# Reading a nanobody interface on the TipAS antibiotic-recognition domain

The target is the TipAS antibiotic-recognition domain-containing protein from *Agrobacterium*.

Target sequence: MRRWENGEIVEIEPPAPPEPSPTITDYENAIQNLVDSTARERQFRDGVTLASYTASTKPKWAAEAQAFVAWRDNVWFYAYGELDKVQAGHRPQPTVEQFLDEIARIAWPVA

Starting binder, a nanobody: QVQLQESGGGTVQPGGSLKLSCSAAPESAFGPNAMGWFRQAPGQEREFVAGIFFISGITYYADSVKGRFTISRDNAMNAVYLQMNSVKAEDTAVYYCAAALGGRGSWESESYFYWGQGTQVTVSS

Folding the sequences together gives this model.
């Protein structure tokens, strides 16, 4: 856009285009990243690796894996329940950041 | 289900500073996604003061405290802090820590939060 100011033509910066709305895949990727990074807090490679320890003979690892599985299952259950509401028009679509803020954090068992 | 432990309350002169702390002790595999502070003066309803989301770090403040109070978080400790600066007589109240364990809630919804027992802040000369 152009305007006349101070004896010159000035290019006025146009407003930034709106960011595209997140897709279902964008939410799924963000949640998967959250799940895997949560497992890395306890030095496991990823969520699949940590989940494999639920029957570990090491009580600490078994307790961590069991808490992680309970938390991870709740995360996906919550996420798909809310995304169904968005698709049905029963809630406004959140940004990815807003959606992640709705997720309960894990509470690791204490040693 | 979560236990909240508040500390840092006390008496402070007008214009002074005070720092409140609250830590959450989860009783399940779920810890807080959001924590904040409410306050209640005698004869008044509990009112929102400040809140923070743990993942994004986004903060919210009541208009009456903007520019004077700062909320911060420690994700590893499941803790929040309220730095109260330039305190006024009207800041005298019981300050309650609040924590949410997930969901869409709002800072105005009491059912969204678990609550601490409260800590008294008294501003007097």
């Amino acid at each position: 856009m152009r305007r006349w100011e101070n004896g010159e033509i000035v290019e006025i910066e146009p407003p930034a285009p709106p960011e595209p709305s997140p897709t279902i895949t964008d939410y799924e990727n963000a949640i998967q990243n959250l799940v895997d990074s949560t497992a890395r807090e306890r030095q496991f490679r990823d969520g699949v690796t940590l989940a494999s320890y639920t029957a570990s003979t090491k009580p600490k690892w078994a307790a961590e894996a069991q808490a992680f599985v309970a938390w991870r299952d709740n995360v996906w259950f919550y996420a798909y329940g809310e995304l169904d509401k968005v698709q049905a028009g029963h809630r406004p679509q959140p940004t990815v950041e807003q959606f992640l803020d709705e997720i309960a954090r894990i509470a690791w068992p204490v040693a | 289900q979560v236990q909240l432990q508040e500390s840092g309350g006390g008496t402070v002169q007008p214009g002074g500073s005070l720092k409140l702390s609250c830590s959450a002790a989860p009783e399940s595999a779920f810890g807080p996604n959001a924590m904040g502070w409410f306050r209640q003066a005698p004869g008044q309803e509990r009112e929102f003061v400040a809140g923070i989301f743990f993942i994004s770090g986004i903060t919210y403040y009541a208009d009456s405290v903007k520019g004077r109070f700062t909320i911060s978080r420690d994700n590893a400790m499941n803790a929040v802090y309220l730095q109260m600066n330039s305190v006024k007589a009207e800041d005298t109240a019981v300050y309650y820590c609040a924590a949410a364990l997930g969901g869409r809630g709002s800072w105005e919804s009491e059912s969204y939060f678990y609550w601490g027992q409260g800590t008294q802040v008294t501003v007097s000369s």

Structures and binding outcomes alike are computed by a model, not measured. Residues are numbered sequentially along each chain.

## First looks at the three loops

Does I55L improve the predicted affinity of this binder for the target? Ile55 sits in the binder's CDR2, where it packs against the target's Leu100.

Yes, predicted affinity improves, and I55L is carried forward. Leu55 still packs on Leu100, while the binder's Phe30 gains contact with the target's Ala70 and loses Ala104. Leucine and isoleucine are equally large and equally nonpolar, so the different branching of the side chain is the likeliest cause.

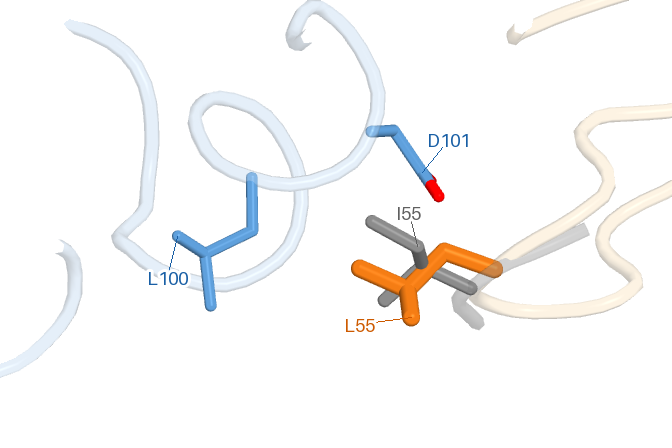
I55L in CDR2, with the old side chain in gray, the new one in orange and the target's Leu100 and Asp101 in blue. The close-ups each come from a single predicted structure, whose polar contacts are dashed; the text follows the consensus of the predictions, so the two can differ.

True or false: the G103N variant is predicted to bind the target less tightly than the best design so far. Gly103, in the binder's CDR3, has no side chain, and its backbone hydrogen-bonds with the backbone of the target's Glu102.

True, and by a large margin, so glycine stays. Asn103 keeps that backbone bond, packs on the target's Tyr78, Ile103 and Ala104, and adds a side-chain hydrogen bond to the backbone of Ala104. Yet the whole modelled pose shifts, and the binder's Arg104 no longer packs on the target's Arg91. Perhaps the added bulk has to be accommodated by moving the binder, at a cost greater than the new contacts repay.

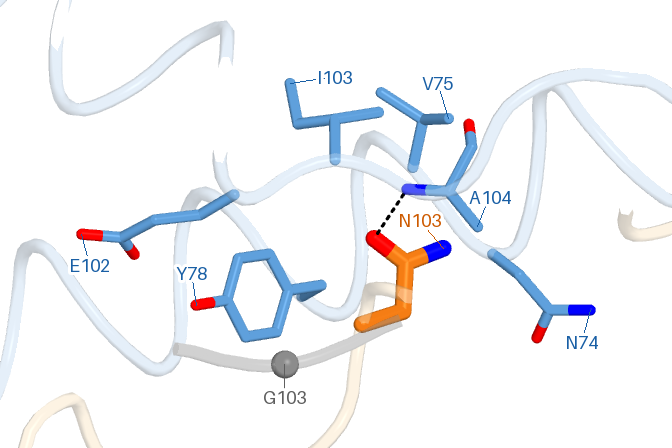
G103N in CDR3, near the target's Asn74, Val75, Tyr78, Glu102, Ile103 and Ala104.

Next, F30L. Is the binder predicted to bind better or worse than the best design so far? Phe30, in CDR1, packs on the target's Ala70, Trp71 and Asn74.

Better, and F30L joins I55L in the best design so far. Leu30 still packs on Trp71 and Asn74 but gives up Ala70. The contact list gets shorter, so it does not explain the gain. A smaller nonpolar side chain may simply fit this spot more comfortably.

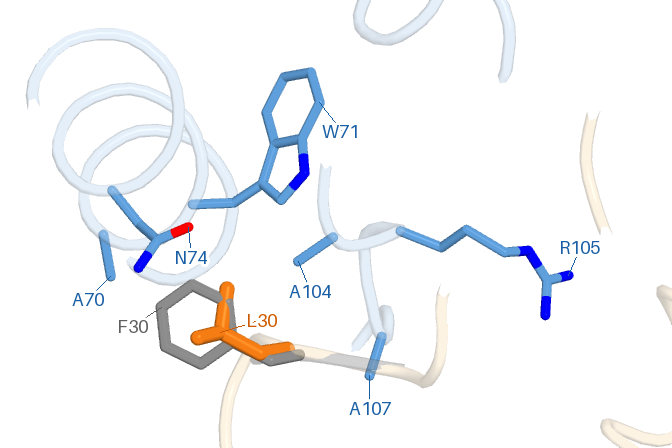
F30L in CDR1, with the target's Ala70, Trp71, Asn74, Ala104, Arg105 and Ala107.

Does L55I improve predicted affinity, now that position 30 has changed? The mutation puts isoleucine back at position 55, where Leu55 now packs on the target's Leu100 and Asp101.

No, predicted affinity drops, and Leu55 stays. Ile55 makes only slight contact with Leu100, Asp101, Ile103 and Arg105, and the binder's Asn33 stops packing on the target's Glu102. Since size and polarity hardly differ, side-chain shape again looks like the reason.

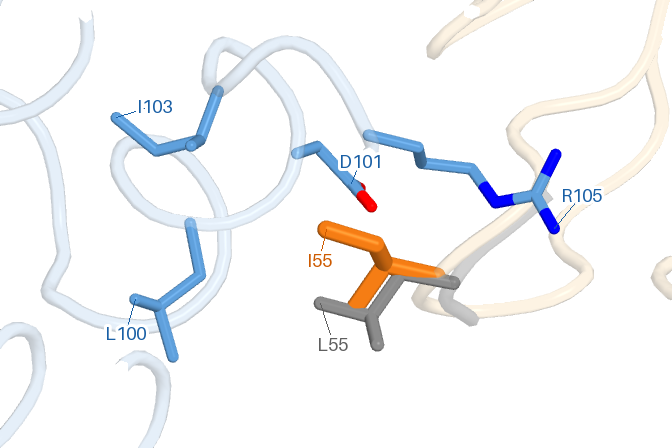
L55I, with the old binder laid onto the new pose, beside the target's Leu100, Asp101, Ile103 and Arg105.

## CDR1 and CDR3, changed together

True or false: the variant with A29V, G102M, G105V and E110L is predicted to bind less tightly than the best design so far. Ala29, in CDR1, packs on the target's Ala67 and shares a backbone-backbone hydrogen bond with Ala107. The other three are in CDR3: Gly102 lies only lightly against Glu102, Ile103 and Ala104, while Gly105 and Glu110 have no steady contact with the target.

False; it is predicted to bind more tightly, and all four mutations are carried forward. Val29 keeps its backbone bond and packs on Ala67, Ala70 and Trp71. Met102 packs on Asn74, Val75, Tyr78, Ile103 and Ala104. Val105 and Leu110 still have no steady contact. Elsewhere, the binder's Leu101 gains a backbone-backbone hydrogen bond with the target's Ala104, and Leu30 loses Trp71. The extra nonpolar surface at 29 and 102 is a plausible source of the gain, but the four mutations arrive together and none can be credited alone.

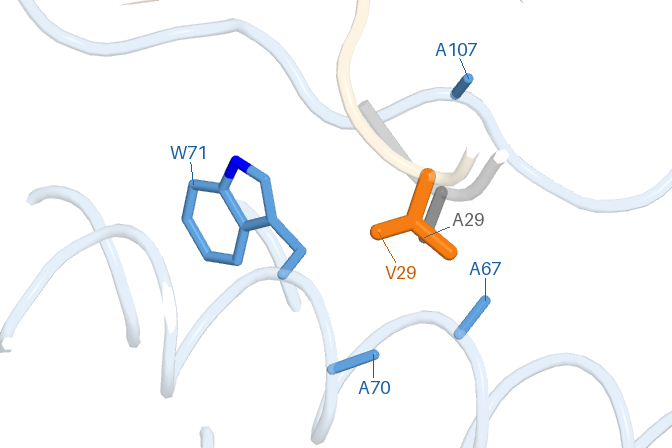
A29V in CDR1, near the target's Ala67, Ala70, Trp71 and Ala107.

Now take S28V, P32E, N33Y and I58K together. Better or worse than the best design so far? In CDR1, Ser28 lies lightly against the target's Ala107 and Pro32 against Arg105. The side chain of Asn33 hydrogen-bonds to the backbone of Asp101 and Glu102 and packs on Glu102. In CDR2, Ile58 makes slight contact with Glu97 and Asp101.

Far worse, by prediction, and none of the four is kept. The model no longer settles on a reliable binding arrangement, so there are no new contacts to read. Replacing Asn33 with the much bulkier tyrosine may contribute, though the mutations cannot be separated.

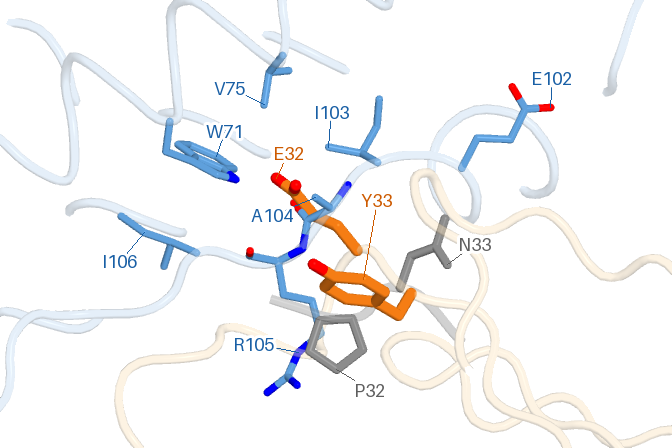
N33Y and P32E, with the variant laid onto the earlier design's pose, near the target's Trp71, Val75, Glu102, Ile103, Ala104, Arg105 and Ile106.

## The CDR2 surface and the CDR1 turn

Does F54L improve the predicted affinity? Phe54, in CDR2, packs on the target's Arg105.

No, predicted affinity is steady, and Phe54 stays. Leu54 also packs on Arg105. Around it, the binder's Asn75 and Asn78 lose their hydrogen bonds to Arg105 and Met102 loses Val75, while Leu30 regains Trp71 and Leu55 reaches the target's Leu34. Either nonpolar side chain seems able to cover Arg105.

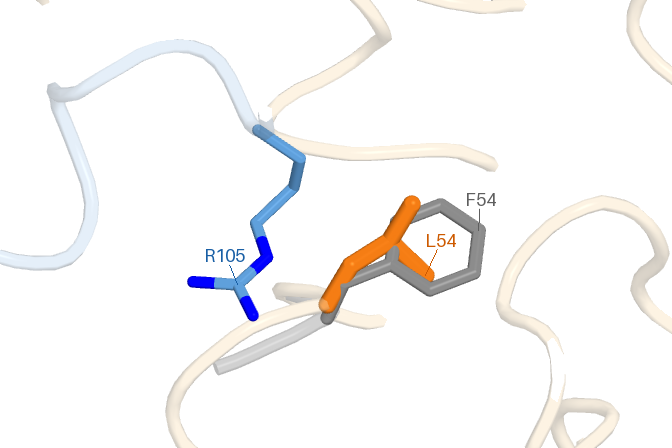
F54L in CDR2, against the target's Arg105.

True or false: the I58Y variant is predicted to bind less tightly than the best design so far. Ile58 makes only slight contact with the target's Glu97 and Asp101.

False; predicted binding is roughly equal, and Ile58 stays. Tyr58 hydrogen-bonds to Glu97 and packs on it, but the binder's Ser56 stops packing on that same residue. The new contact may largely replace an old one.

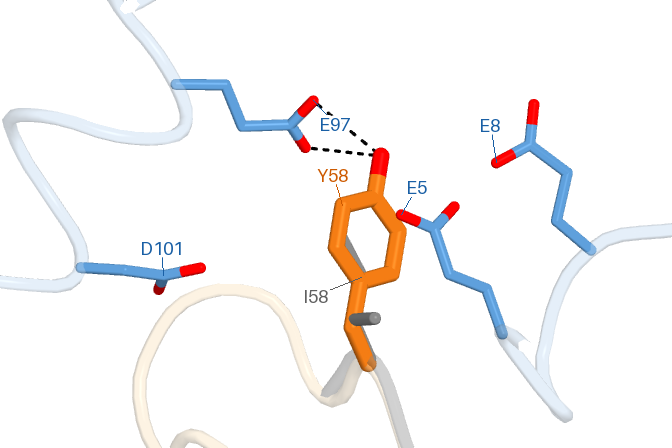
I58Y in CDR2, with the target's Glu5, Glu8, Glu97 and Asp101.

With G31Q, is the binder predicted to do better or worse? Gly31, in CDR1, forms a backbone-backbone hydrogen bond with the target's Arg105.

Much worse, and Gly31 stays. No trustworthy binding pose emerges. This is a single mutation, so the loss belongs to position 31 itself. Glutamine brings a sizable side chain to a place that had none, and the backbone contact may not tolerate it.

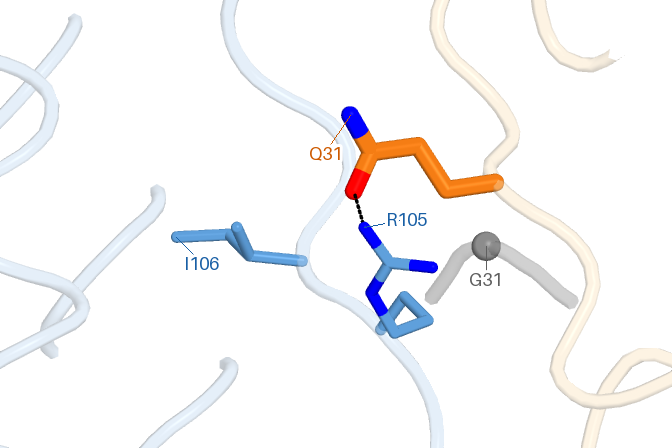
G31Q in CDR1, near the target's Arg105 and Ile106.

Does the combination L30V, G31S, N33T and F54N improve predicted affinity? Leu30 packs on the target's Asn74 and Ala104, Gly31 holds its backbone bond with Arg105, Asn33 bonds to the backbone of Asp101 and Glu102 and packs on Glu102, and Phe54 packs on Arg105.

No, predicted affinity falls sharply, and the best design so far is unchanged. Again the model finds no dependable arrangement. One candidate is F54N, which puts a polar side chain where nonpolar ones pack, but the combination does not isolate it.

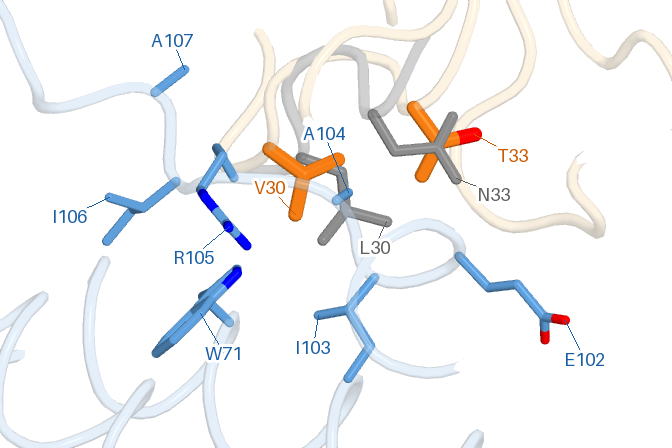
N33T and L30V in CDR1, near the target's Trp71, Glu102, Ile103, Ala104, Arg105, Ile106 and Ala107.

True or false: the variant with V29T, L30W, N33R and R104E is predicted to bind less tightly than the best design so far. Val29 packs on the target's Ala67, Ala70 and Trp71 and keeps its backbone bond with Ala107. Leu30 and Asn33 have the contacts just described. Arg104, in CDR3, packs on Arg91 and Glu102, although its charge matches that of Arg91.

True, and the predicted loss is large, so nothing is carried forward. Many contacts survive. Thr29 keeps Ala67 and the backbone bond, Trp30 packs on Trp71, Asn74 and Ala104, and Arg33 keeps Asn33's hydrogen bonds and packs on Glu102 and Ile103. Glu104 packs on Arg91 and forms a salt bridge with it, but now lies near two like charges, Glu82 and Glu102. Met102 loses Asn74 and Val75. Repulsion around Glu104 may offset its salt bridge, though the contacts do not fully explain so large a drop.

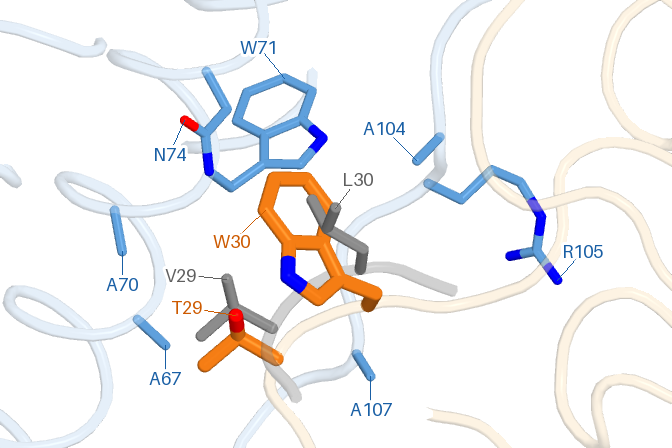
V29T and L30W in CDR1, with the target's Ala67, Ala70, Trp71, Asn74, Ala104, Arg105 and Ala107.

## The CDR3 tip and its neighbors

R104H changes that arginine alone. Better or worse than the best design so far? Arg104 packs on the target's Arg91 and Glu102, with like charge close to Arg91.

Neither; predicted binding looks about equal, and Arg104 stays. His104 gives up both packing contacts, while its backbone hydrogen-bonds to Tyr78. Arginine's attraction to Glu102 and repulsion from Arg91 may roughly cancel, leaving little to lose.

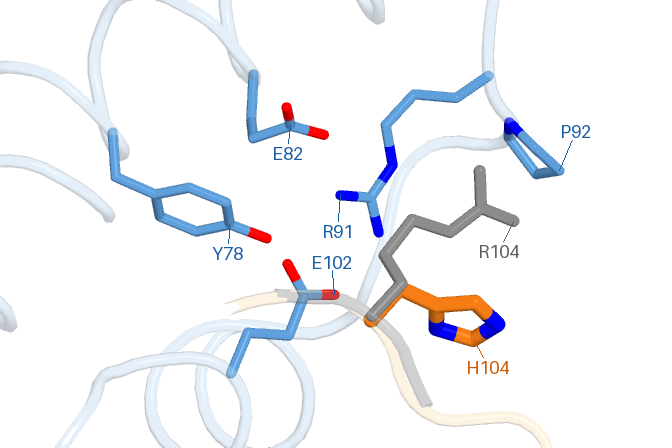
R104H in CDR3, near the target's Tyr78, Glu82, Arg91, Pro92 and Glu102.

Does the set L30F, F53Y, M102G and G103Y improve predicted affinity? Leu30 packs on the target's Asn74 and Ala104, and Phe53, in CDR2, on Asp101. Met102 covers Asn74, Val75, Tyr78, Ile103 and Ala104, and Gly103 keeps its backbone bond with Glu102.

No, it drops a long way, and the set is dropped with it. The predicted pose is not reliable enough to read contacts from. M102G strips away a broadly packed side chain, which probably hurts, but its share of the loss is unknown.

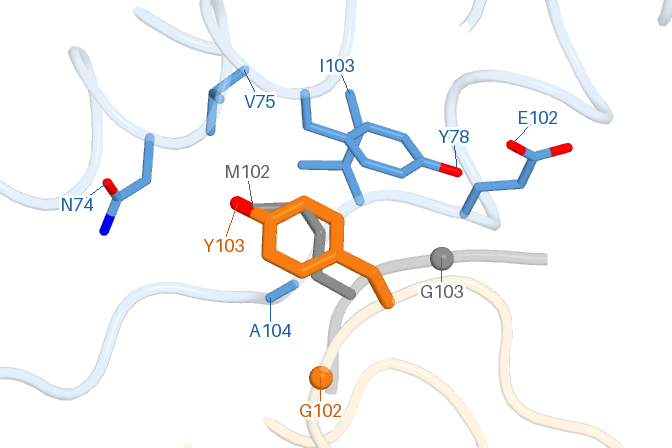
M102G and G103Y in CDR3, near the target's Asn74, Val75, Tyr78, Glu102, Ile103 and Ala104.

True or false: the I58R variant is predicted to bind less tightly than the best design so far. Ile58 still has only its slight contacts with the target's Glu97 and Asp101.

False; the prediction is roughly equal, and Ile58 stays. Arg58 forms a salt bridge with Glu97, as opposite charges allow, while Met102 loses Val75. The contacts do not show why the salt bridge brings no net gain.

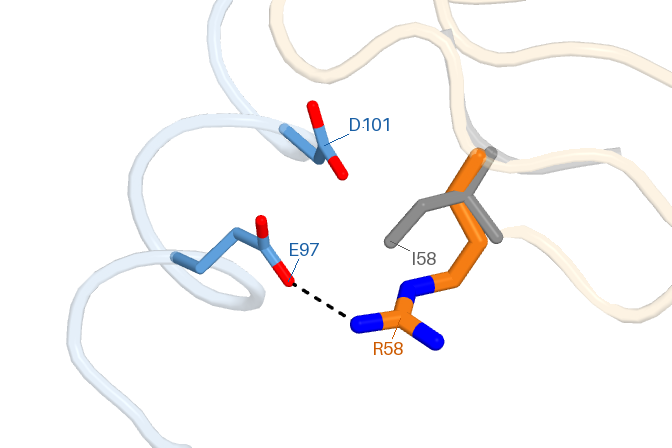
I58R in CDR2, with the target's Glu97 and Asp101.

Is the binder predicted to do better or worse with F53H? Phe53 packs on the target's Asp101.

Neither; the two look about equal, and Phe53 stays. His53 packs on Asp101 as well. Both side chains are aromatic rings, which may be enough here.

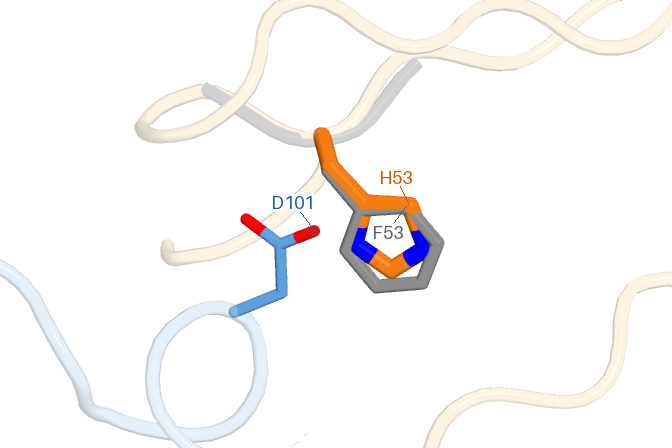
F53H in CDR2, against the target's Asp101.

Does G103S improve predicted affinity? Gly103 still offers only its backbone bond with the target's Glu102.

No, predicted affinity is steady, and Gly103 stays. Ser103 keeps the backbone bond, Leu30 regains Trp71, and Ser56 stops packing on Glu97. Serine is smaller than asparagine, so it may fit without disturbing the pose.

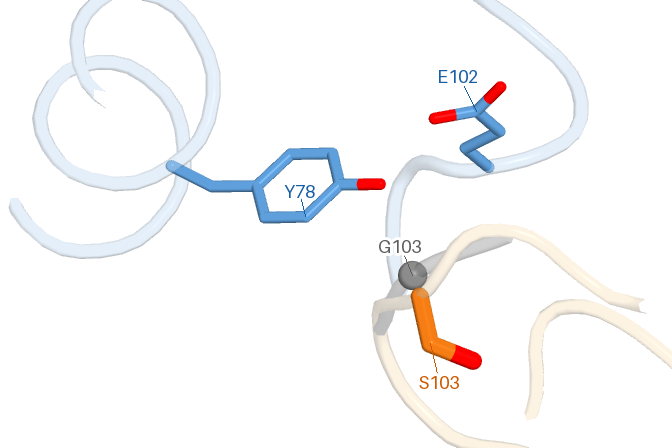
G103S in CDR3, near the target's Tyr78 and Glu102.

True or false: the variant with V29M, L30S, F53R and F54Y is predicted to bind less tightly than the best design so far. Val29 packs on the target's Ala67, Ala70 and Trp71 and bonds through its backbone to Ala107. Leu30 packs on Asn74 and Ala104, Phe53 on Asp101, and Phe54 on Arg105.

True, by a wide margin, and none of the four is kept. The model gives no confident placement of the binder. L30S trades a nonpolar side chain for a small polar one, a possible contributor that this combination cannot isolate.

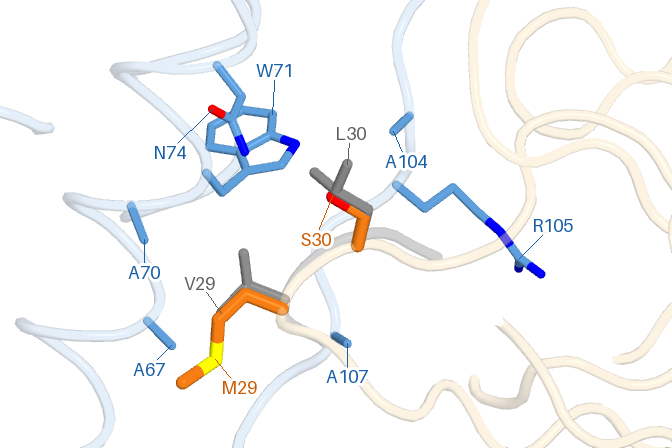
V29M and L30S in CDR1, with the target's Ala67, Ala70, Trp71, Asn74, Ala104, Arg105 and Ala107.

## The whole interface

The overall best is the design carrying A29V, F30L, I55L, G102M, G105V and E110L, predicted to bind far better than the starting binder.

Final binder: QVQLQESGGGTVQPGGSLKLSCSAAPESVLGPNAMGWFRQAPGQEREFVAGIFFLSGITYYADSVKGRFTISRDNAMNAVYLQMNSVKAEDTAVYYCAAALMGRVSWESLSYFYWGQGTQVTVSS

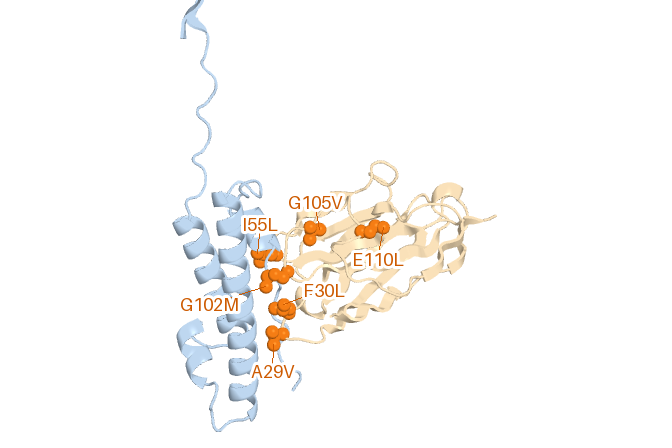
The whole final complex, with the target in pale blue, the binder in pale orange and the side chains that differ from the start as orange spheres.

## What this target wants from a binder

The predictions favor nonpolar side chains of the right shape at the center. Leucine is preferred at position 55, against the target's Leu100, and isoleucine does worse there in both directions of the swap. Leucine also beats phenylalanine at position 30, while valine, tryptophan and serine appear there only in failed combinations. Valine at 29 and methionine at 102 belong to the best design, but their separate worth is untested.

Where the binder's backbone meets the target's, small residues are the safer choice. Glycine at 31 should stay, since glutamine alone is predicted to ruin binding. Position 103 accepts glycine or serine, but not asparagine.

Asn33 bonds to the backbone of the target's Asp101 and Glu102 and is worth keeping, though its replacements were only tried alongside other mutations. Position 54 accepts phenylalanine or leucine over Arg105, and position 53 accepts phenylalanine or histidine beside Asp101.

Positions 58 and 104 are more forgiving. Isoleucine, tyrosine and arginine score alike at 58, as do arginine and histidine at 104, so a new hydrogen bond or salt bridge there is no promise of tighter predicted binding. Above all, avoid bulk at 31 and 103, and be wary of changing several contact residues at once.